The target is the flagellar protein FlgN from Priestia.

Target sequence: MKEIVEAIQSLSSVYEVLAKNTNLIFNALKTKDYKTKDSLEEQLQELYALKERAEIYLIHLVKEKANSLNLDDRRIEAILDIYPNGEEKMLVQYELEKMLSKIQQFQFYLKRNIEFAKSFIEVKGKELEFMFEAVQREQYQMNGPMLLNEDL

Starting binder sequence: MTRRERLRRLIRALARLTGVDEDDVSVMLYGAYQARHPDGDDFLFTPDGELNEERAAELEARA

Predicted starting complex, target first:
Amino acid sequence: MKEIVEAIQSLSSVYEVLAKNTNLIFNALKTKDYKTKDSLEEQLQELYALKERAEIYLIHLVKEKANSLNLDDRRIEAILDIYPNGEEKMLVQYELEKMLSKIQQFQFYLKRNIEFAKSFIEVKGKELEFMFEAVQREQYQMNGPMLLNEDL
Amino acid sequence: MTRRERLRRLIRALARLTGVDEDDVSVMLYGAYQARHPDGDDFLFTPDGELNEERAAELEARA
């Protein structure tokens, strides 16, 4: 369980930095400091990559633990349900709750930034509004390597 | 070509095609990219604290 605790803490730290970065982007947008926004946006890309790697590692550890316990259910909740009550179980539960709080904080800042951008675009005119809608929905997913697909 | 270079090239292209200022295009692209997953559907855990089974399956397939 020690490795699972450390993996949760690591992912939680990435979410904390994601939240801080996203909040700083909001401030940069409000003050029209587009150089700072661009720099923070570049950092944001690196943070998303770290998040994905940390998520994969956590899932790997949970899967290994479930196998060692002969559990078919590969969820951390299933492990906690059968794991002996004590300090290890409590620590995992505590770190999960802390991580969820960091996720919620990041999501709040993210939604605030999205609403700011929508309001900004609405003032700028319909051409930009149409572009926003197209990019948001990935209407040209097969064209994505050139324009919109960040997964390739 | 780096992601940054690709993004800047896209910004310039869209600005040329539309006559919209590059800074405005940059704000639009940031907002649109973030808006693709506004509710955390791509997060491993939902805001309610439950495992996102679809995301977990996707990550397992990559591992």

All structures and binding effects here are model predictions, and experiments could show something different.

## Round 1

The swap is Y to D at position 30, in the binder's second helix. Y30 rests against target I25, L29 and E41 and hydrogen-bonds to N113. Computed binding goes down sharply, with no reliable pose. Aspartate probably fails to cover this partly hydrophobic patch, and it brings negative charge near E41.

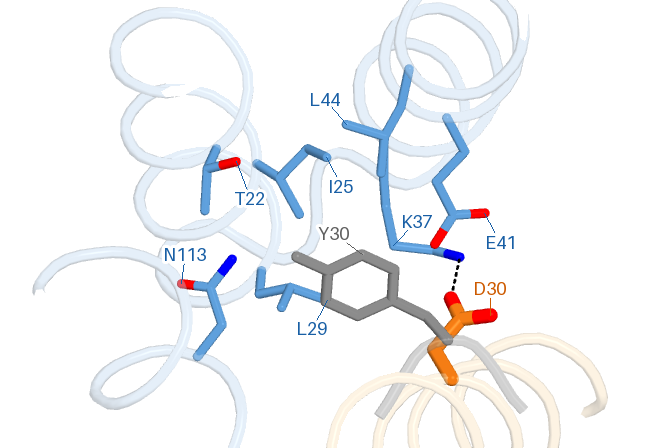
Y to D at position 30 near target I25, L29, E41 and N113, with the old side chain gray, the new one orange and target residues blue. The close-ups each come from a single predicted structure, whose polar contacts are dashed; some don't hold up in repeat predictions, and the text doesn't count them.

## Round 2

Y to E at position 33 replaces a second-helix ring that touches target V135. This is expected to hurt, and the binder cannot be placed with confidence. A carboxylate is likely a poor partner for valine.

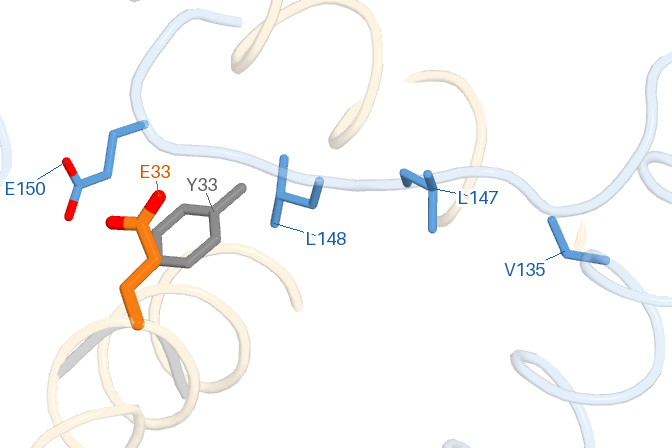
Y to E at position 33, with target V135, L147 and L148.

## Round 3

This round pairs L to Y at position 10 with E to I at position 60. First-helix L10 contacts target L147, while third-helix E60 grazes I59. Computed binding drops steeply and the pose is uncertain. Tyrosine may be too bulky, but the two effects cannot be separated.

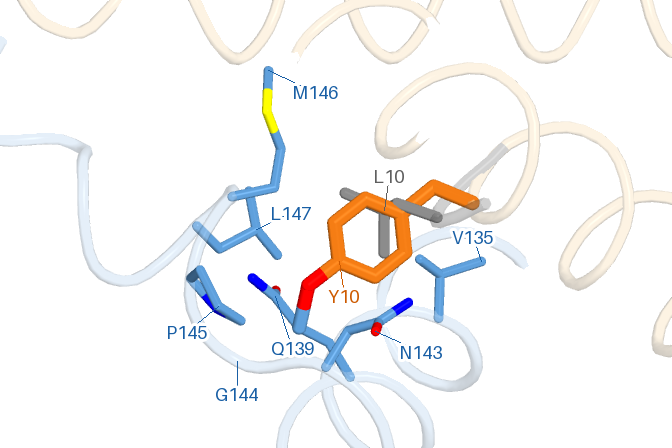
L to Y at position 10, with target V135, M146 and L147.

## Round 4

S to Y at position 26 alters a second-helix serine that hydrogen-bonds to target K37 and D38. The swap is expected to hurt badly, and no dependable complex emerges. A large ring probably cannot fit where the small hydroxyl makes its bonds.

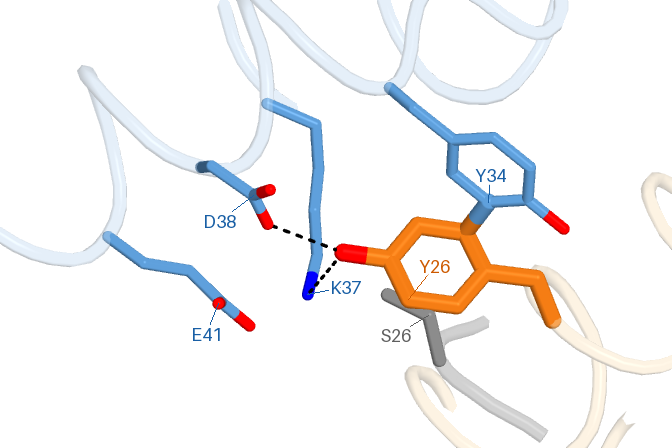
S to Y at position 26, with target K37 and D38.

## Round 5

The swaps are A to L at position 32 and L to V at position 51. Second-helix A32 sits against target F132 and V135, and loop residue L51 touches R75. Computed binding goes far down, leaving no trustworthy pose. Crowding at 32 or lost reach at 51 could be responsible.

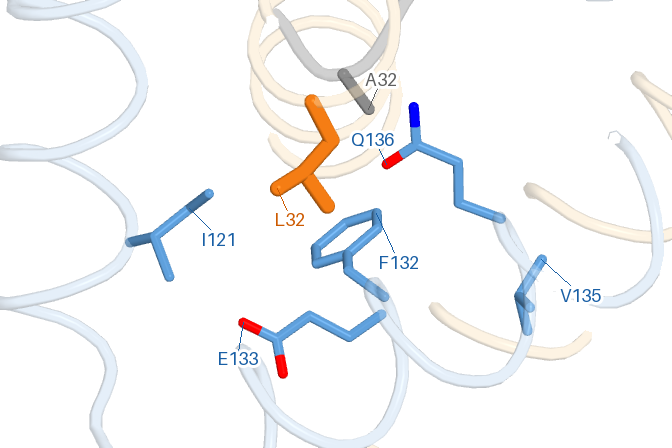
A to L at position 32, with target F132 and V135.

## Round 6

In the second helix, V to Q at position 25 accompanies R to Y at position 36. V25 only brushes target L128. R36 hydrogen-bonds to the backbone of V135 and lies along Q136, E138 and L148. The pair is expected to hurt greatly. Without a credible pose, the cause stays open.

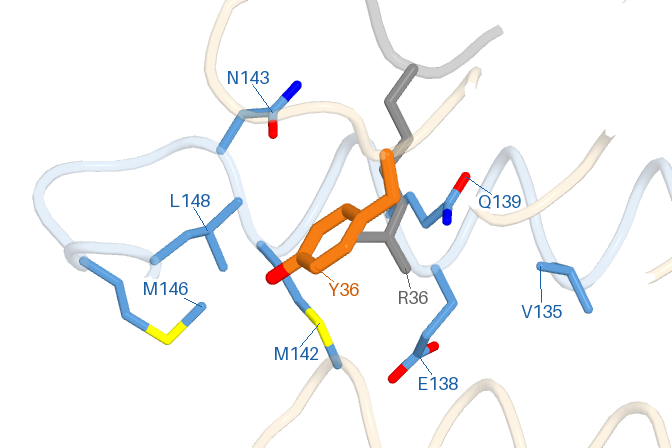
R to Y at position 36, with target V135, E138 and L148.

## Round 7

Y to L at position 30 comes with Y to P at position 33. The first tyrosine contacts target I25, L29, E41 and N113, and the second V135. Computed binding falls a long way, and the placement is unreliable. Proline lacks a backbone NH and may disrupt the helix, though this round alone cannot assign blame.

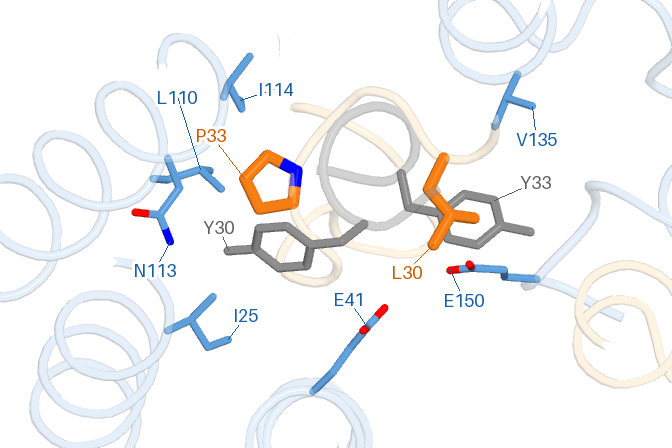
Y to L at position 30 and Y to P at position 33, overlaid on the parent's pose near target I25, N113 and V135.

## Round 8

Y to L at position 30 is made alone, removing the ring that meets target I25, L29, E41 and N113. Computed binding goes up, and this design becomes the parent.

L30 lies against target K37 and E41, and binder Y33 now reaches target L44, Y48 and P145. Some contacts go, including binder R36's hydrogen bond to V135. The compact, branched leucine may let the helix settle differently. The result also points to proline as the problem in round 7.

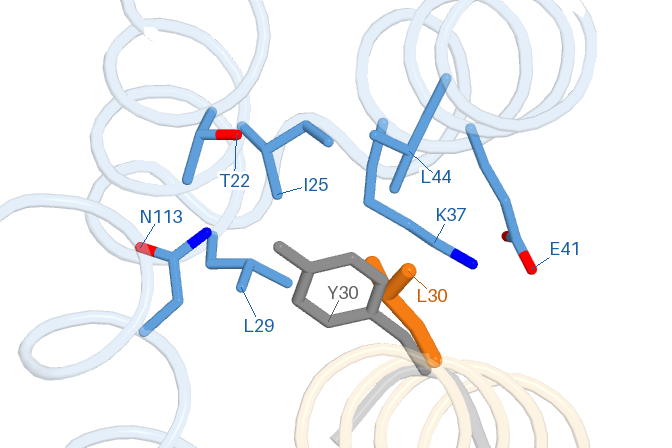
Y to L at position 30, with target I25, K37, E41 and N113.

## Round 9

R to V at position 6 joins M to I at position 28. First-helix R6 has no lasting target contact, whereas second-helix M28 nestles among I121, L128, M131, F132 and V135. The change is expected to hurt. I28 gains F120 but loses V135, and V6 makes no stable contact. Flexible methionine may fit this patch better, or valine may weaken the first helix.

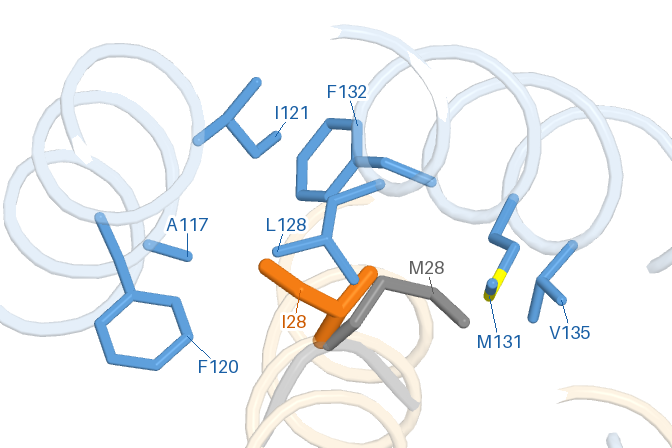
M to I at position 28, with target F120, I121, L128, M131, F132 and V135.

## Round 10

L to M at position 30 changes the side chain lying against target K37 and E41. Computed binding goes down heavily, with no convincing pose. Both residues are hydrophobic, so leucine's shorter, branched shape probably matters.

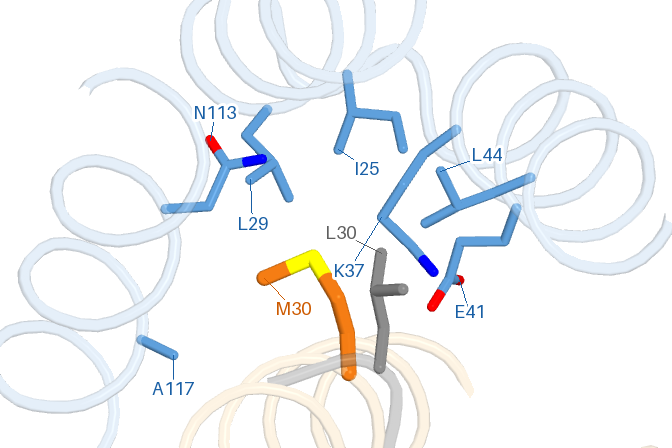
L to M at position 30, with target K37 and E41.

## Round 11

The swaps are D to S at position 23 and D to F at position 48. Second-helix D23 touches target Y34, and loop residue D48 skims L100. Together they are expected to hurt severely, and the pose is doubtful. These modest contacts do not explain so large an effect.

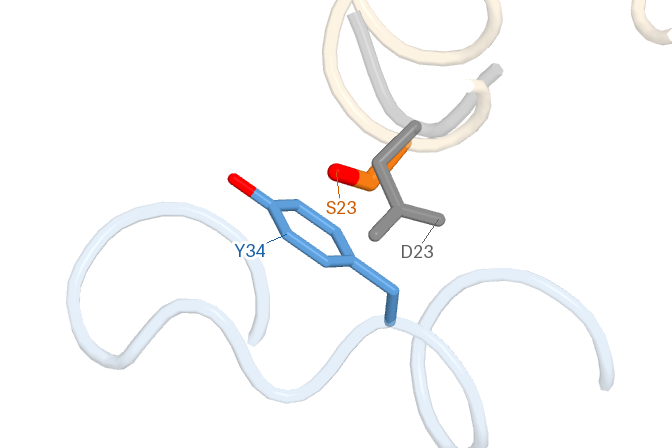
D to S at position 23, with target Y34.

## Round 12

D to E at position 24 is combined with R to Y at position 62. Second-helix D24 touches target F120 and forms a salt bridge with K124, while third-helix R62 pairs with E52. Computed binding plunges, and no reliable complex is found. Tyrosine cannot keep the ion pair, and the longer glutamate may misplace its charge. Either could account for the drop.

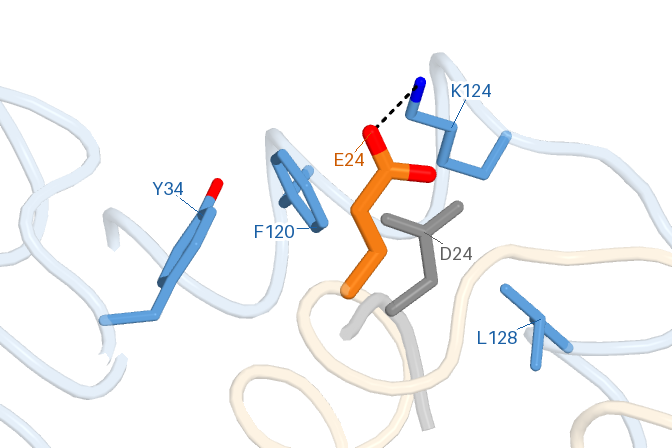
D to E at position 24, with target F120 and K124.

## Round 13

L to S at position 44 comes with E to D at position 60. Binder L44, in a loop, leans on target E55 and I59 and hydrogen-bonds to E55 through its backbone. E60 just reaches I59 and R74. Computed binding is much lower and the pose uncertain. Losing leucine's nonpolar surface is a plausible cause, though it is not isolated.

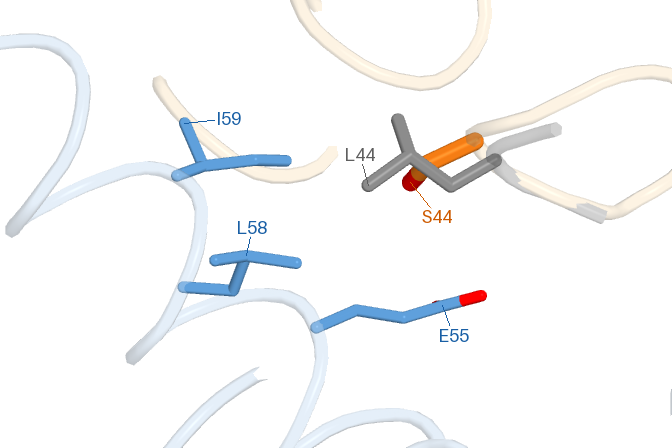
L to S at position 44, with target E55, L58 and I59.

## Round 14

The second helix takes L to D at position 30 and Q to E at position 34. L30 contacts target K37 and E41. Q34 touches target L44 and L110 and hydrogen-bonds to N113. These swaps are expected to hurt considerably, and they give no dependable placement. As in round 1, added negative charge near E41 may be costly.

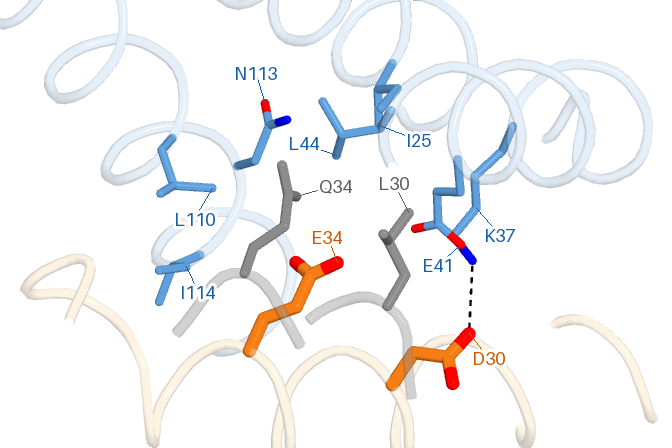
L to D at position 30 and Q to E at position 34, with target K37, E41, L110 and N113.

## Round 15

L to R at position 7 is paired with E to A at position 60. First-helix L7 grazes target E41 and L147, and E60 grazes I59 and R74. The pair is expected to help, and both swaps pass into the new parent.

R7 forms a salt bridge with E41, despite the like charge of target K37 nearby. A60 only brushes I59. The new ion pair is a likely contributor, but removing glutamate may also matter.

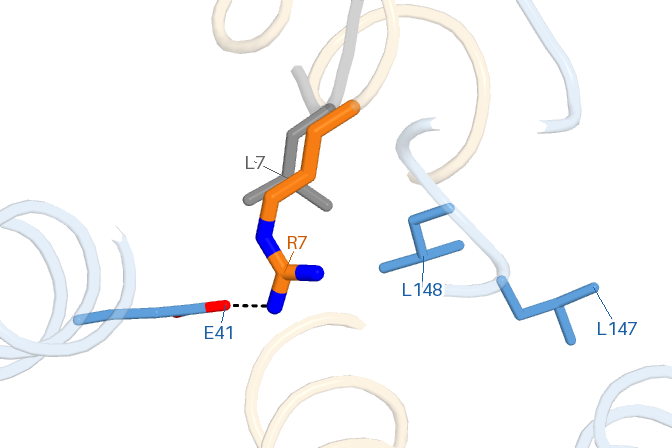
L to R at position 7, with target E41, L147 and L148.

## Round 16

The swaps are L to Y at position 30 and A to V at position 32. L30 rests on target K37 and E41. A32 contacts F132 and V135, and its backbone hydrogen-bonds to Q139. Computed binding goes down sharply.

Y30 regains I25 and the N113 hydrogen bond, but V32 merely grazes M131, and binder M28 loses F132 and V135. The larger side chains may push the helix off this hydrophobic patch, although their shares are unknown.

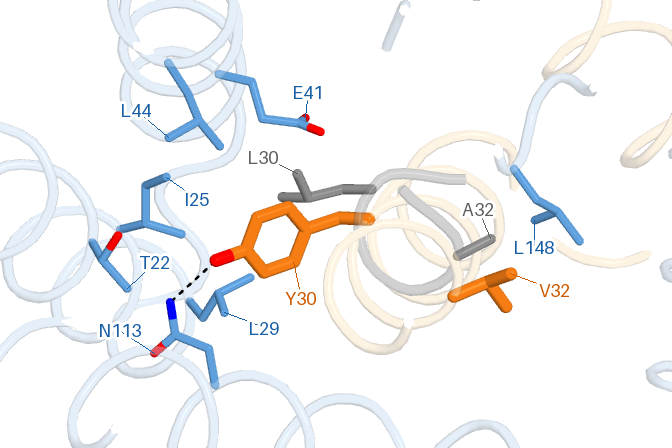
L to Y at position 30 and A to V at position 32, with target I25, E41 and N113.

## Round 17

Y to F at position 33 accompanies R to N at position 36. Y33 lies on target L44, Q45 and Y48, and R36 touches P145. Computed binding holds about level, so the parent stays. F33 keeps L44 and Y48, while N36 hydrogen-bonds to the backbone of target Y140. The ring at 33 seems to matter more than its hydroxyl, unless the swaps offset each other.

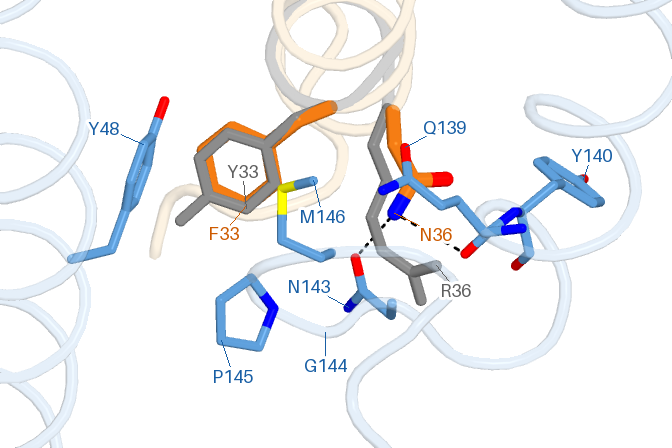
Y to F at position 33 and R to N at position 36, with target Y48, Y140 and P145.

## Round 18

Y to P at position 33 joins L to I at position 44. Y33 contacts target L44, Q45 and Y48, and binder L44 contacts E55 and I59. This is expected to hurt badly, with no credible pose. Proline is again the likely cause, since it removes the ring and strains the helix, but isoleucine is not tested alone.

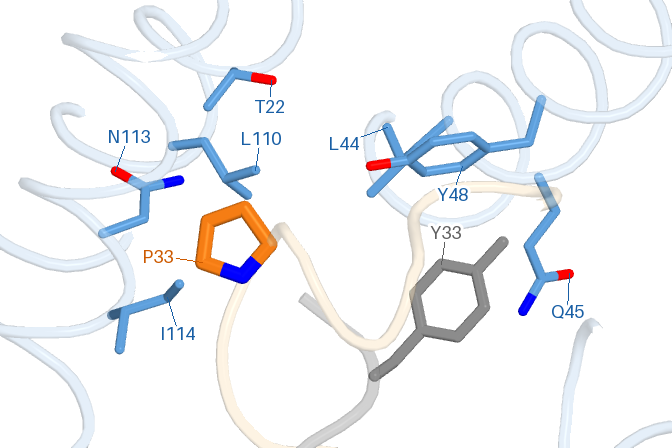
Y to P at position 33, overlaid on the parent's pose near target L44, Q45 and Y48.

## Round 19

P to V at position 38 comes with A to R at position 60. P38, at the end of the second helix, lightly touches target K111 and I114, and A60 brushes I59. Computed binding goes up, and both swaps are kept.

V38 settles against K111 and I114, and its backbone hydrogen-bonds to Q107. R60 lies along I59 and R74 and hydrogen-bonds to the R74 backbone. Binder R55 loses its salt bridge with E55. Both new residues turn glancing contacts into closer ones, so either or both may supply the gain.

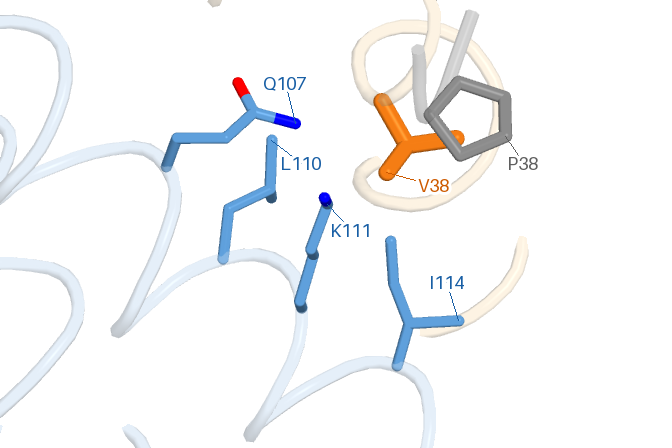
P to V at position 38, with target Q107, K111 and I114.

## The resulting design

The round 19 design is the best overall, with a confidently modelled interface and computed binding far above the start. It carries L to R at position 7, Y to L at position 30, P to V at position 38 and E to R at position 60.

Final binder sequence: MTRRERRRRLIRALARLTGVDEDDVSVMLLGAYQARHVDGDDFLFTPDGELNEERAAELRARA

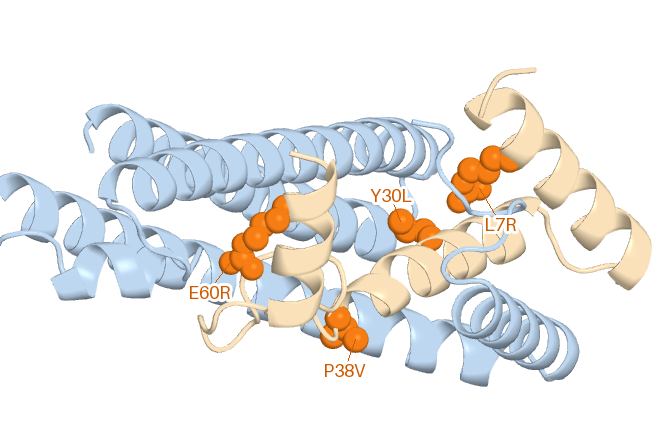
The final complex, with the target pale blue, the binder pale orange and side chains that differ from the start as orange spheres.

## What the target wants

The predictions favor a closely fitted second helix. Position 30 does best with leucine against target K37 and E41, and position 26 with small, polar serine rather than tyrosine. Position 33 suits an aromatic ring against target L44 and Y48. Paired swaps suggest keeping M28 and the small A32 on the hydrophobic patch around target F132 and V135.

In the modelled loop, binder F43, L44 and F45 supply nonpolar surface, though only position 44 is varied. Binder R7, D24 and R62 pair with target E41, K124 and E52, respectively. V38 and R60 are favored together, each adding packing and a hydrogen bond involving backbone.

The predictions argue against aspartate or methionine at 30, glutamate or proline at 33, and a bulky ring at 26. Less certainly, they also disfavor enlarging position 32, shrinking position 44 or disturbing the salt bridges at 24 and 62.